# Fitting a minibinder to the strands and loops of a VOC family protein

The site on this VOC family protein from Mycetocola posed a mixed chemical problem. Aliphatic and aromatic side chains lay beside acidic residues and polar loops, so a binder had to cover nonpolar surface without leaving buried polar groups short of hydrogen bonds.

Target sequence: MVTSSSSFTVLPAADIARAREFYLDKLGLEPFLDSTDNLMYGSEASPDLLIYQTTNAGTAQNTQMCFAVPDIQAARDELRGKGVTFEDYDFGDTRTVDGIADFATEYSAWFKDSEGNYICLTQAKK

Starting minibinder, 85 residues: HPETLLERMLRSVLDAVGDGAKVLLQNENWAIVQFYAEDRGHSYIAAFQRLTDDEALVTLARDDRQPVRFVATAEEADGIYDRLS

In silico complex, binder last:
């Protein structure tokens, strides 16, 4: 039987200290394990994000993690005020207006973290 | 008492790698280990998340690619290191 809380994300970072600052200052996240080589977020009972040291960070071109938010326009505005740049897309079925894409069942917005990982915000419609 | 599924998976890695392994987290539902595999020339993090007594979700991060995931069974546990490639 599969449990419903099995989600766990692993992201690469070239510079762990830089990633720690980004995730704290921009996203308000504090790690429960904080070392020179690794950051782990969530809790010891239920880790949900590991950021690990590697020389090959920032090479992925696809979304690597999404946060569900109740108000994507407010979240976009808050993150912009902290210096986060949102991606602008206009290709295929993906088009952003002022950093936000309007899909059938959700709104989405993308930015890169300090290490070049693509992060998504999503707000469900209805 | 007998080893749990995750204890067996972790032992497979520790037996294969020895001093090149660092256990980052170990509890009833998680085992996470960082290791360098000299025979392969790569650094890894493997996370074993217990799904049932007989199955674990394996997340494998290798230093040169995006992480991959697969489900491993109790039958595979003692040899799991060979699947971490």
């Amino acid at each position: 039987m599969v449990t419903s809380s099995s989600s766990f994300t692993v992201l690469p970072a070239a510079d762990i200290a830089r990633a720690r600052e980004f995730y704290l200052d921009k996203l308000g996240l504090e790690p429960f394990l904080d070392s020179t080589d690794n950051l782990m977020y969530g809790s010891e009972a239920s880790p949900d994000l590991l950021i690990y040291q590697t020389t090959n960070a920032g090479t992925a071109q696809n979304t690597q993690m999404c946060f569900a938010v109740p108000d994507i326009q407010a979240a976009r505005d808050e993150l912009r005020g902290k210096g986060v740049t949102f991606e602008d897309y206009d290709f295929g079925d993906t088009r952003t207006v002022d950093g936000i894409a309007d899909f059938a069942t959700e709104y989405s917005a993308w930015f890169k973290d300090s290490e070049g990982n693509y992060i998504c915000l999503t707000q469900a419609k209805k | 008492h007998p080893e749990t599924l995750l204890e067996r998976m972790l032992r497979s890695v520790l037996d294969a790698v020895g001093d090149g392994a660092k256990v980052l987290l170990q509890n009833e539902n998680w085992a996470i280990v960082q290791f360098y595999a000299e025979d392969r020339g790569h650094s890894y993090i493997a996370a074993f998340q217990r799904l049932t007594d007989d199955e674990a979700l394996v997340t494998l991060a290798r230093d040169d690619r995006q992480p991959v995931r697969f489900v491993a069974t109790a039958e595979e546990a003692d040899g799991i290191y060979d699947r971490l490639s």

All structures and binding outcomes described here were computed, and none was measured. Each round altered the parent sequence, meaning the best design up to that point, and every substitution was made in the binder.

## Across the binder's strands

Round 1 tried L25->I, and predicted affinity decreased. On the binder's first strand, L25 had rested against target E44 and P47, whereas the variant could not be placed on the target with confidence. Isoleucine is the same size as leucine but branches nearer the backbone, so shape may have mattered here.

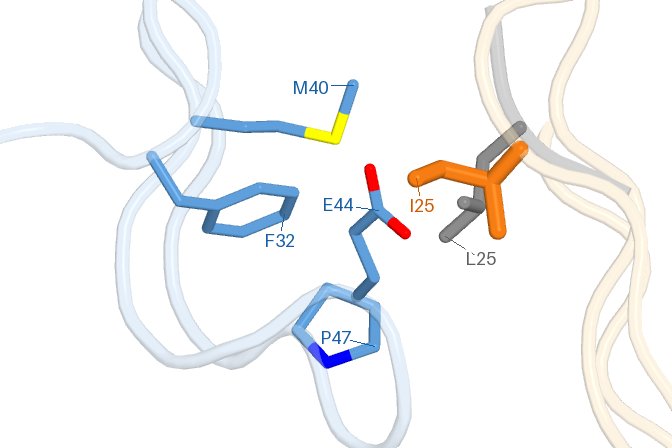
L25->I is shown with the old side chain in gray, the new one in orange, and target F32, M40, E44 and P47 in blue. These views use one predicted model apiece and draw its polar contacts as dashes; a bond that most other predictions lack is treated as absent in the text.

Round 2, I45->F + Q49->L, brought a large predicted loss. Binder I45 had packed against target L50, while Q49 only grazed target S5 and S6. No reliable binding geometry remained. The ring may have crowded the interface, although either substitution could have been responsible.

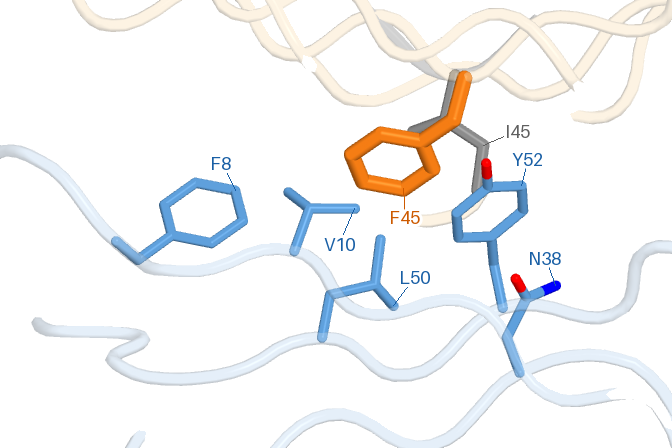
I45->F is shown among target F8, V10, N38, L50 and Y52.

With K22->I + A61->L, round 3 was predicted to bind far worse. Binder K22 had made no lasting contact, but A61 lay against target Y52. The variant's placement became uncertain, which cast suspicion on the bulkier leucine without isolating it.

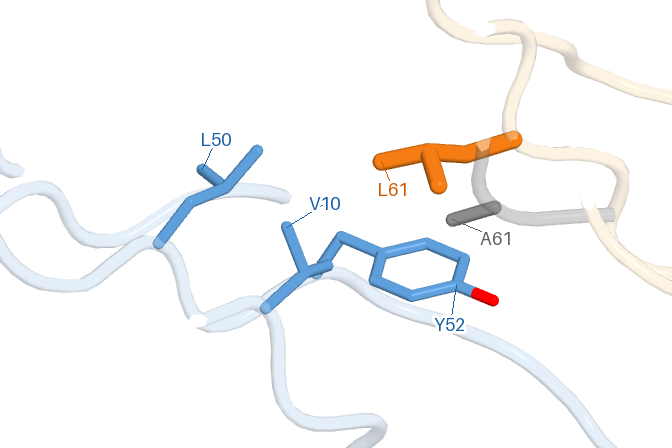
A61->L appears beside target V10, L50 and Y52.

In round 4, I32->A + A47->S was far inferior by the score. Both original residues had touched target F8, and I32 also reached target M40. Shortening one and making the other polar plausibly stripped nonpolar cover from F8, though the modelled complex was too uncertain to confirm this.

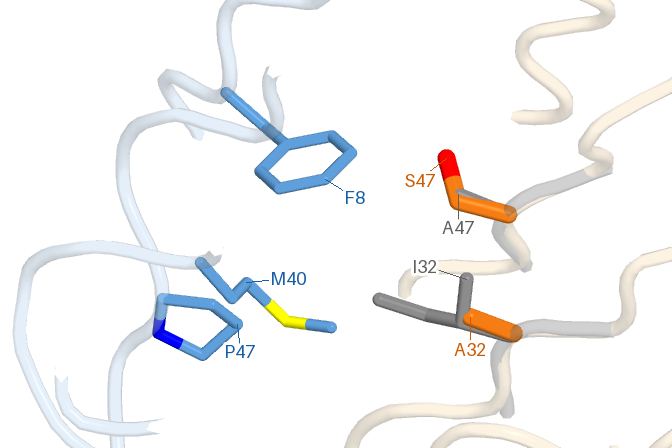
I32->A + A47->S is overlaid on the parent's pose, with target F8, M40 and P47.

Round 5 combined Q34->Y + R69->M, and predicted affinity fell sharply. Binder Q34 had hydrogen-bonded to target N38, and R69 to the backbone of target F8. Methionine's side chain cannot donate such a bond, and tyrosine holds its polar group differently from glutamine. Either might explain why no convincing complex emerged. The starting design remained the parent sequence.

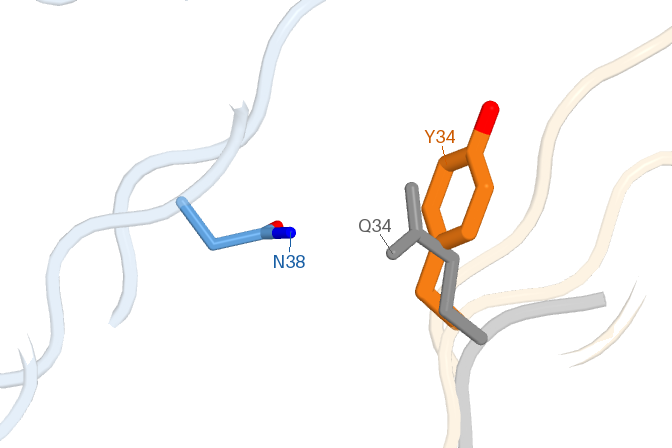
Q34->Y is drawn next to target N38.

## Around target F8, P47 and Y52

Round 6, W30->F + A61->V, was predicted to bind better. Binder F30 kept tryptophan's contacts with target F8 and P47, and V61 still met target Y52. Because the partners were unchanged, the contacts did not explain the gain, although a subtly better nonpolar fit was possible. Both substitutions entered the parent sequence, and neither could be credited alone.

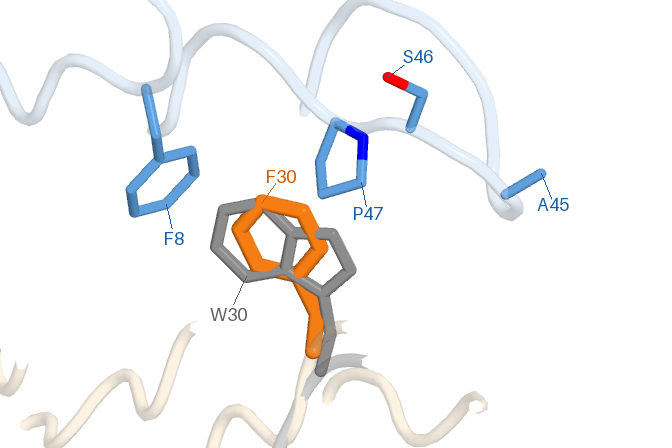
W30->F is shown with target F8, A45, S46 and P47.

Round 7 made F30->H, at a large predicted loss. The phenyl ring had lain against target F8 and P47, and the variant had no dependable placement. Histidine is aromatic but smaller and more polar, which probably suited those nonpolar partners poorly.

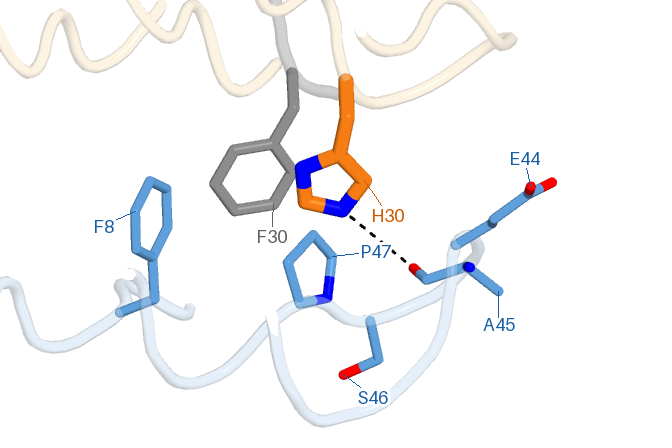
F30->H appears near target F8, E44, A45 and P47.

L25->Y, in round 8, was predicted to destabilize the complex greatly. In this parent sequence, L25 contacted target M40 as well as E44 and P47. Tyrosine gave no well-defined complex, perhaps because its long, rigid side chain could not occupy leucine's space.

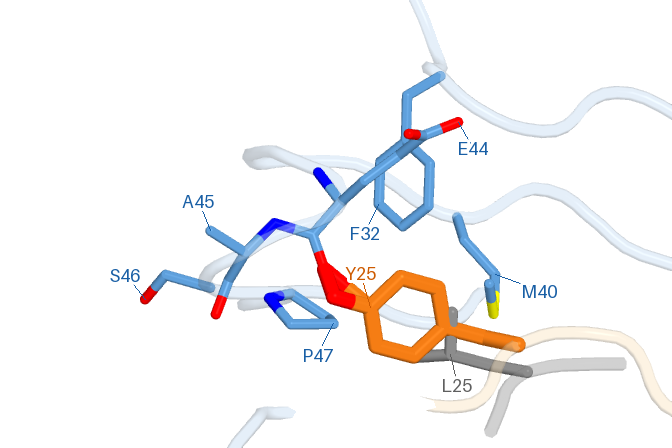
L25->Y is drawn with target F32, M40, E44 and P47.

Round 9 tested V61->L, and predicted affinity decreased steeply. Valine had sat against target Y52, but with leucine the binder's position was unresolved. This time the leucine seen in round 3 was isolated. Since alanine and valine had both been accommodated, room beside Y52 seemed limited.

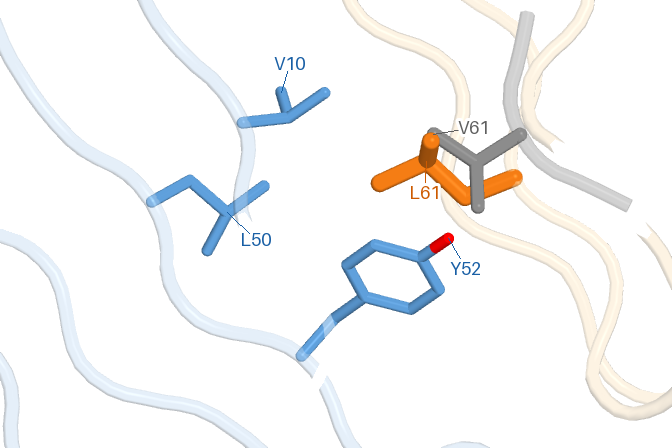
V61->L is shown beside target V10, L50 and Y52.

## The binder's first and second strands

Round 10, L25->R + D64->S, was predicted to bind much worse. Binder L25 had packed against target M40, E44 and P47, whereas loop residue D64 only brushed target N56. Arginine could in principle pair with E44, yet no trustworthy complex formed. Lost leucine packing was a likely cause, though the serine could not be excluded.

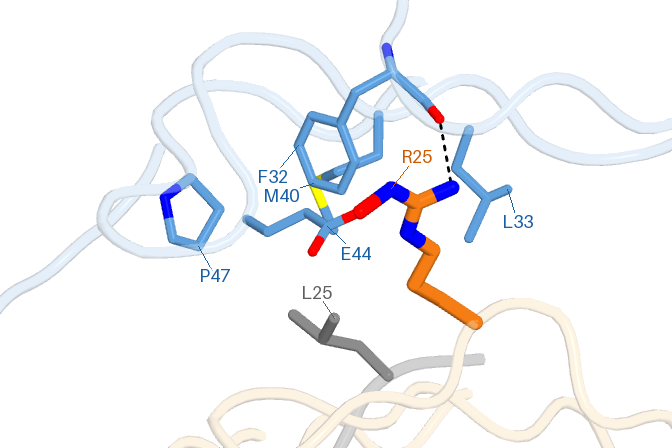
L25->R appears among target F32, L33, M40, E44 and P47.

In round 11, F30->M was far inferior by the score. Phenylalanine's packing with target F8 and P47 gave way to an uncertain arrangement. Methionine is nonpolar but flexible and has no ring. Together with the histidine result, this suggested that binder position 30 needed a side chain both flat and hydrophobic, as tryptophan and phenylalanine are.

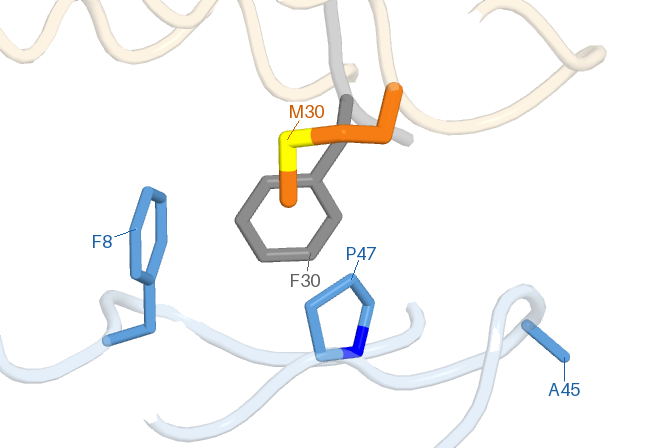
F30->M is drawn beside target F8, A45 and P47.

Round 12 introduced Q34->P, with a large predicted loss. Glutamine had supplied a hydrogen bond to target N38, and the variant could not be docked reliably. Proline removes both the side-chain amide and the backbone NH, so it may also have distorted the binder's second strand.

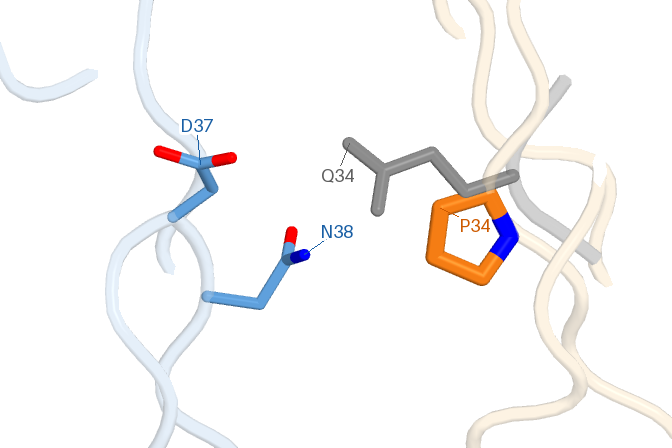
Q34->P is shown near target D37 and N38.

With L25->H in round 13, predicted affinity decreased greatly. No credible interface replaced leucine's contacts with target M40, E44 and P47. Isoleucine, tyrosine, arginine and histidine had now all appeared in inferior variants, consistent with a preference for leucine's particular shape and nonpolar character.

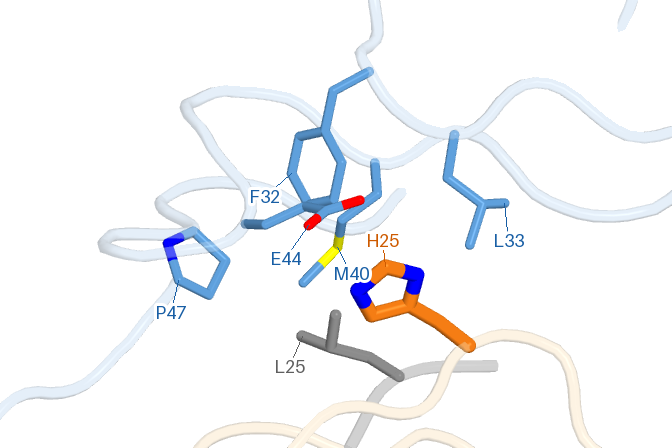
L25->H appears with target F32, L33, M40, E44 and P47.

## The fourth and fifth strands and their connecting loop

Round 14, T59->I + V61->A, produced a predicted gain. Binder T59 had scarcely reached target V10, whereas I59 packed against both V10 and F8. Replacing a hydroxyl with hydrocarbon plausibly covered that patch better. The restored A61 kept its contact with target Y52.

Elsewhere, binder L24 gained contact with target L33, and binder I45 exchanged target Y52 for N38. Binder D63 formed a backbone-to-backbone hydrogen bond with target T55, while binder Q34 lost its bond to target N38. The effects of the substitutions could not be separated, and both were carried forward.

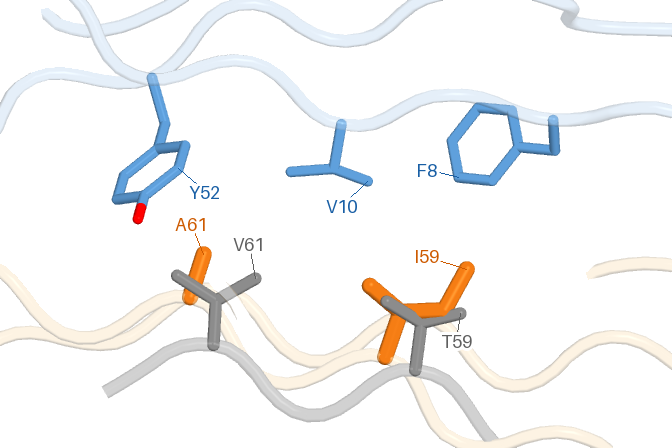
T59->I + V61->A is shown with target F8, V10 and Y52.

Round 15, A47->N + D64->T, was predicted to destabilize the complex severely. Binder A47 had lightly touched target F8, and D64 had made a backbone hydrogen bond with target T54. The variant had no clear binding mode. Asparagine may have been too large or polar beside F8, or threonine may have reshaped the loop.

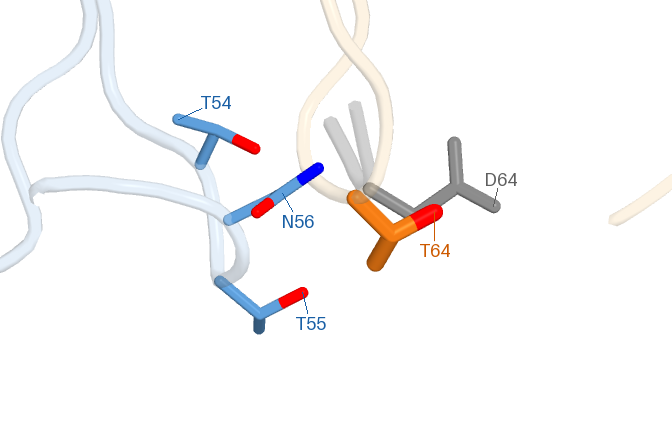
D64->T is overlaid on the parent's pose, near target T54, T55 and N56.

In round 16, V68->E was superior by the score. Neither valine nor glutamate at this fifth-strand position made a persistent contact with the target, so the contacts left the predicted gain unexplained. The substitution was kept.

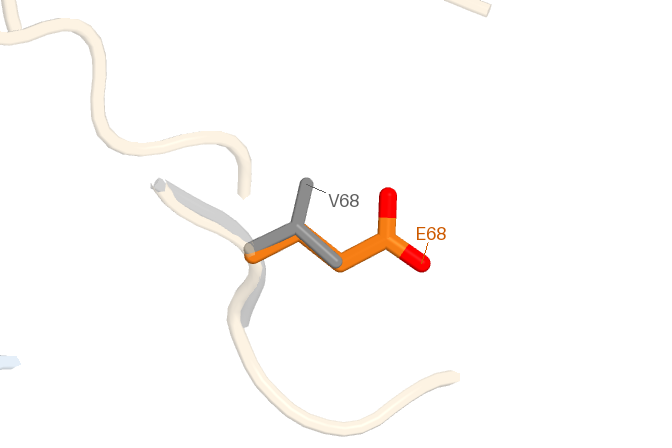
V68->E is shown with no target residue close enough to draw.

## The interface as a whole

The best design came from round 16 and was predicted to bind far better than the start. It carried W30->F + T59->I + V68->E, with position 61 back at alanine.

Final sequence: HPETLLERMLRSVLDAVGDGAKVLLQNENFAIVQFYAEDRGHSYIAAFQRLTDDEALVILARDDRQPERFVATAEEADGIYDRLS

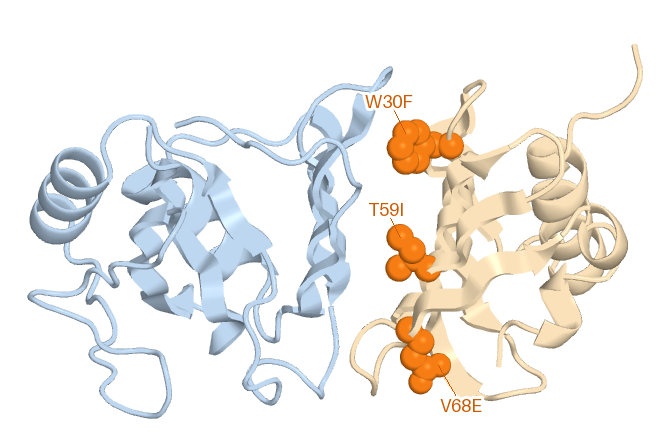
The final complex is shown with the target in pale blue, the binder in pale orange, and side chains that differ from the start as orange spheres.

The predictions favored nonpolar cover for target F8, supplied by binder F30, I32, A47 and I59. They preferred a hydrophobic aromatic ring at binder position 30, leucine at 25 against target E44 and P47, and a small residue, alanine or valine, at 61 against target Y52. Binder L24, I45 and P67 extended the packing over target residues including M40, L50 and V10, respectively.

Polar contacts completed the modelled interface. Binder N27 bonded to the backbone of target E44 and A45, and binder Q34 to target D37. The binder's D63, R65 and Q66 engaged the target stretch from Y52 to T59, largely through bonds involving backbone atoms. Most of these residues were never varied, so their importance remained untested.

The predictions disfavored the replacements tried for binder L25, as well as histidine or methionine at 30, proline at 34 and leucine at 61. Paired substitutions argued more tentatively against shrinking 32, enlarging 45 or making 47 polar. Overall, they favored closely sized nonpolar side chains on the strands, supported by hydrogen bonds to the target's loops.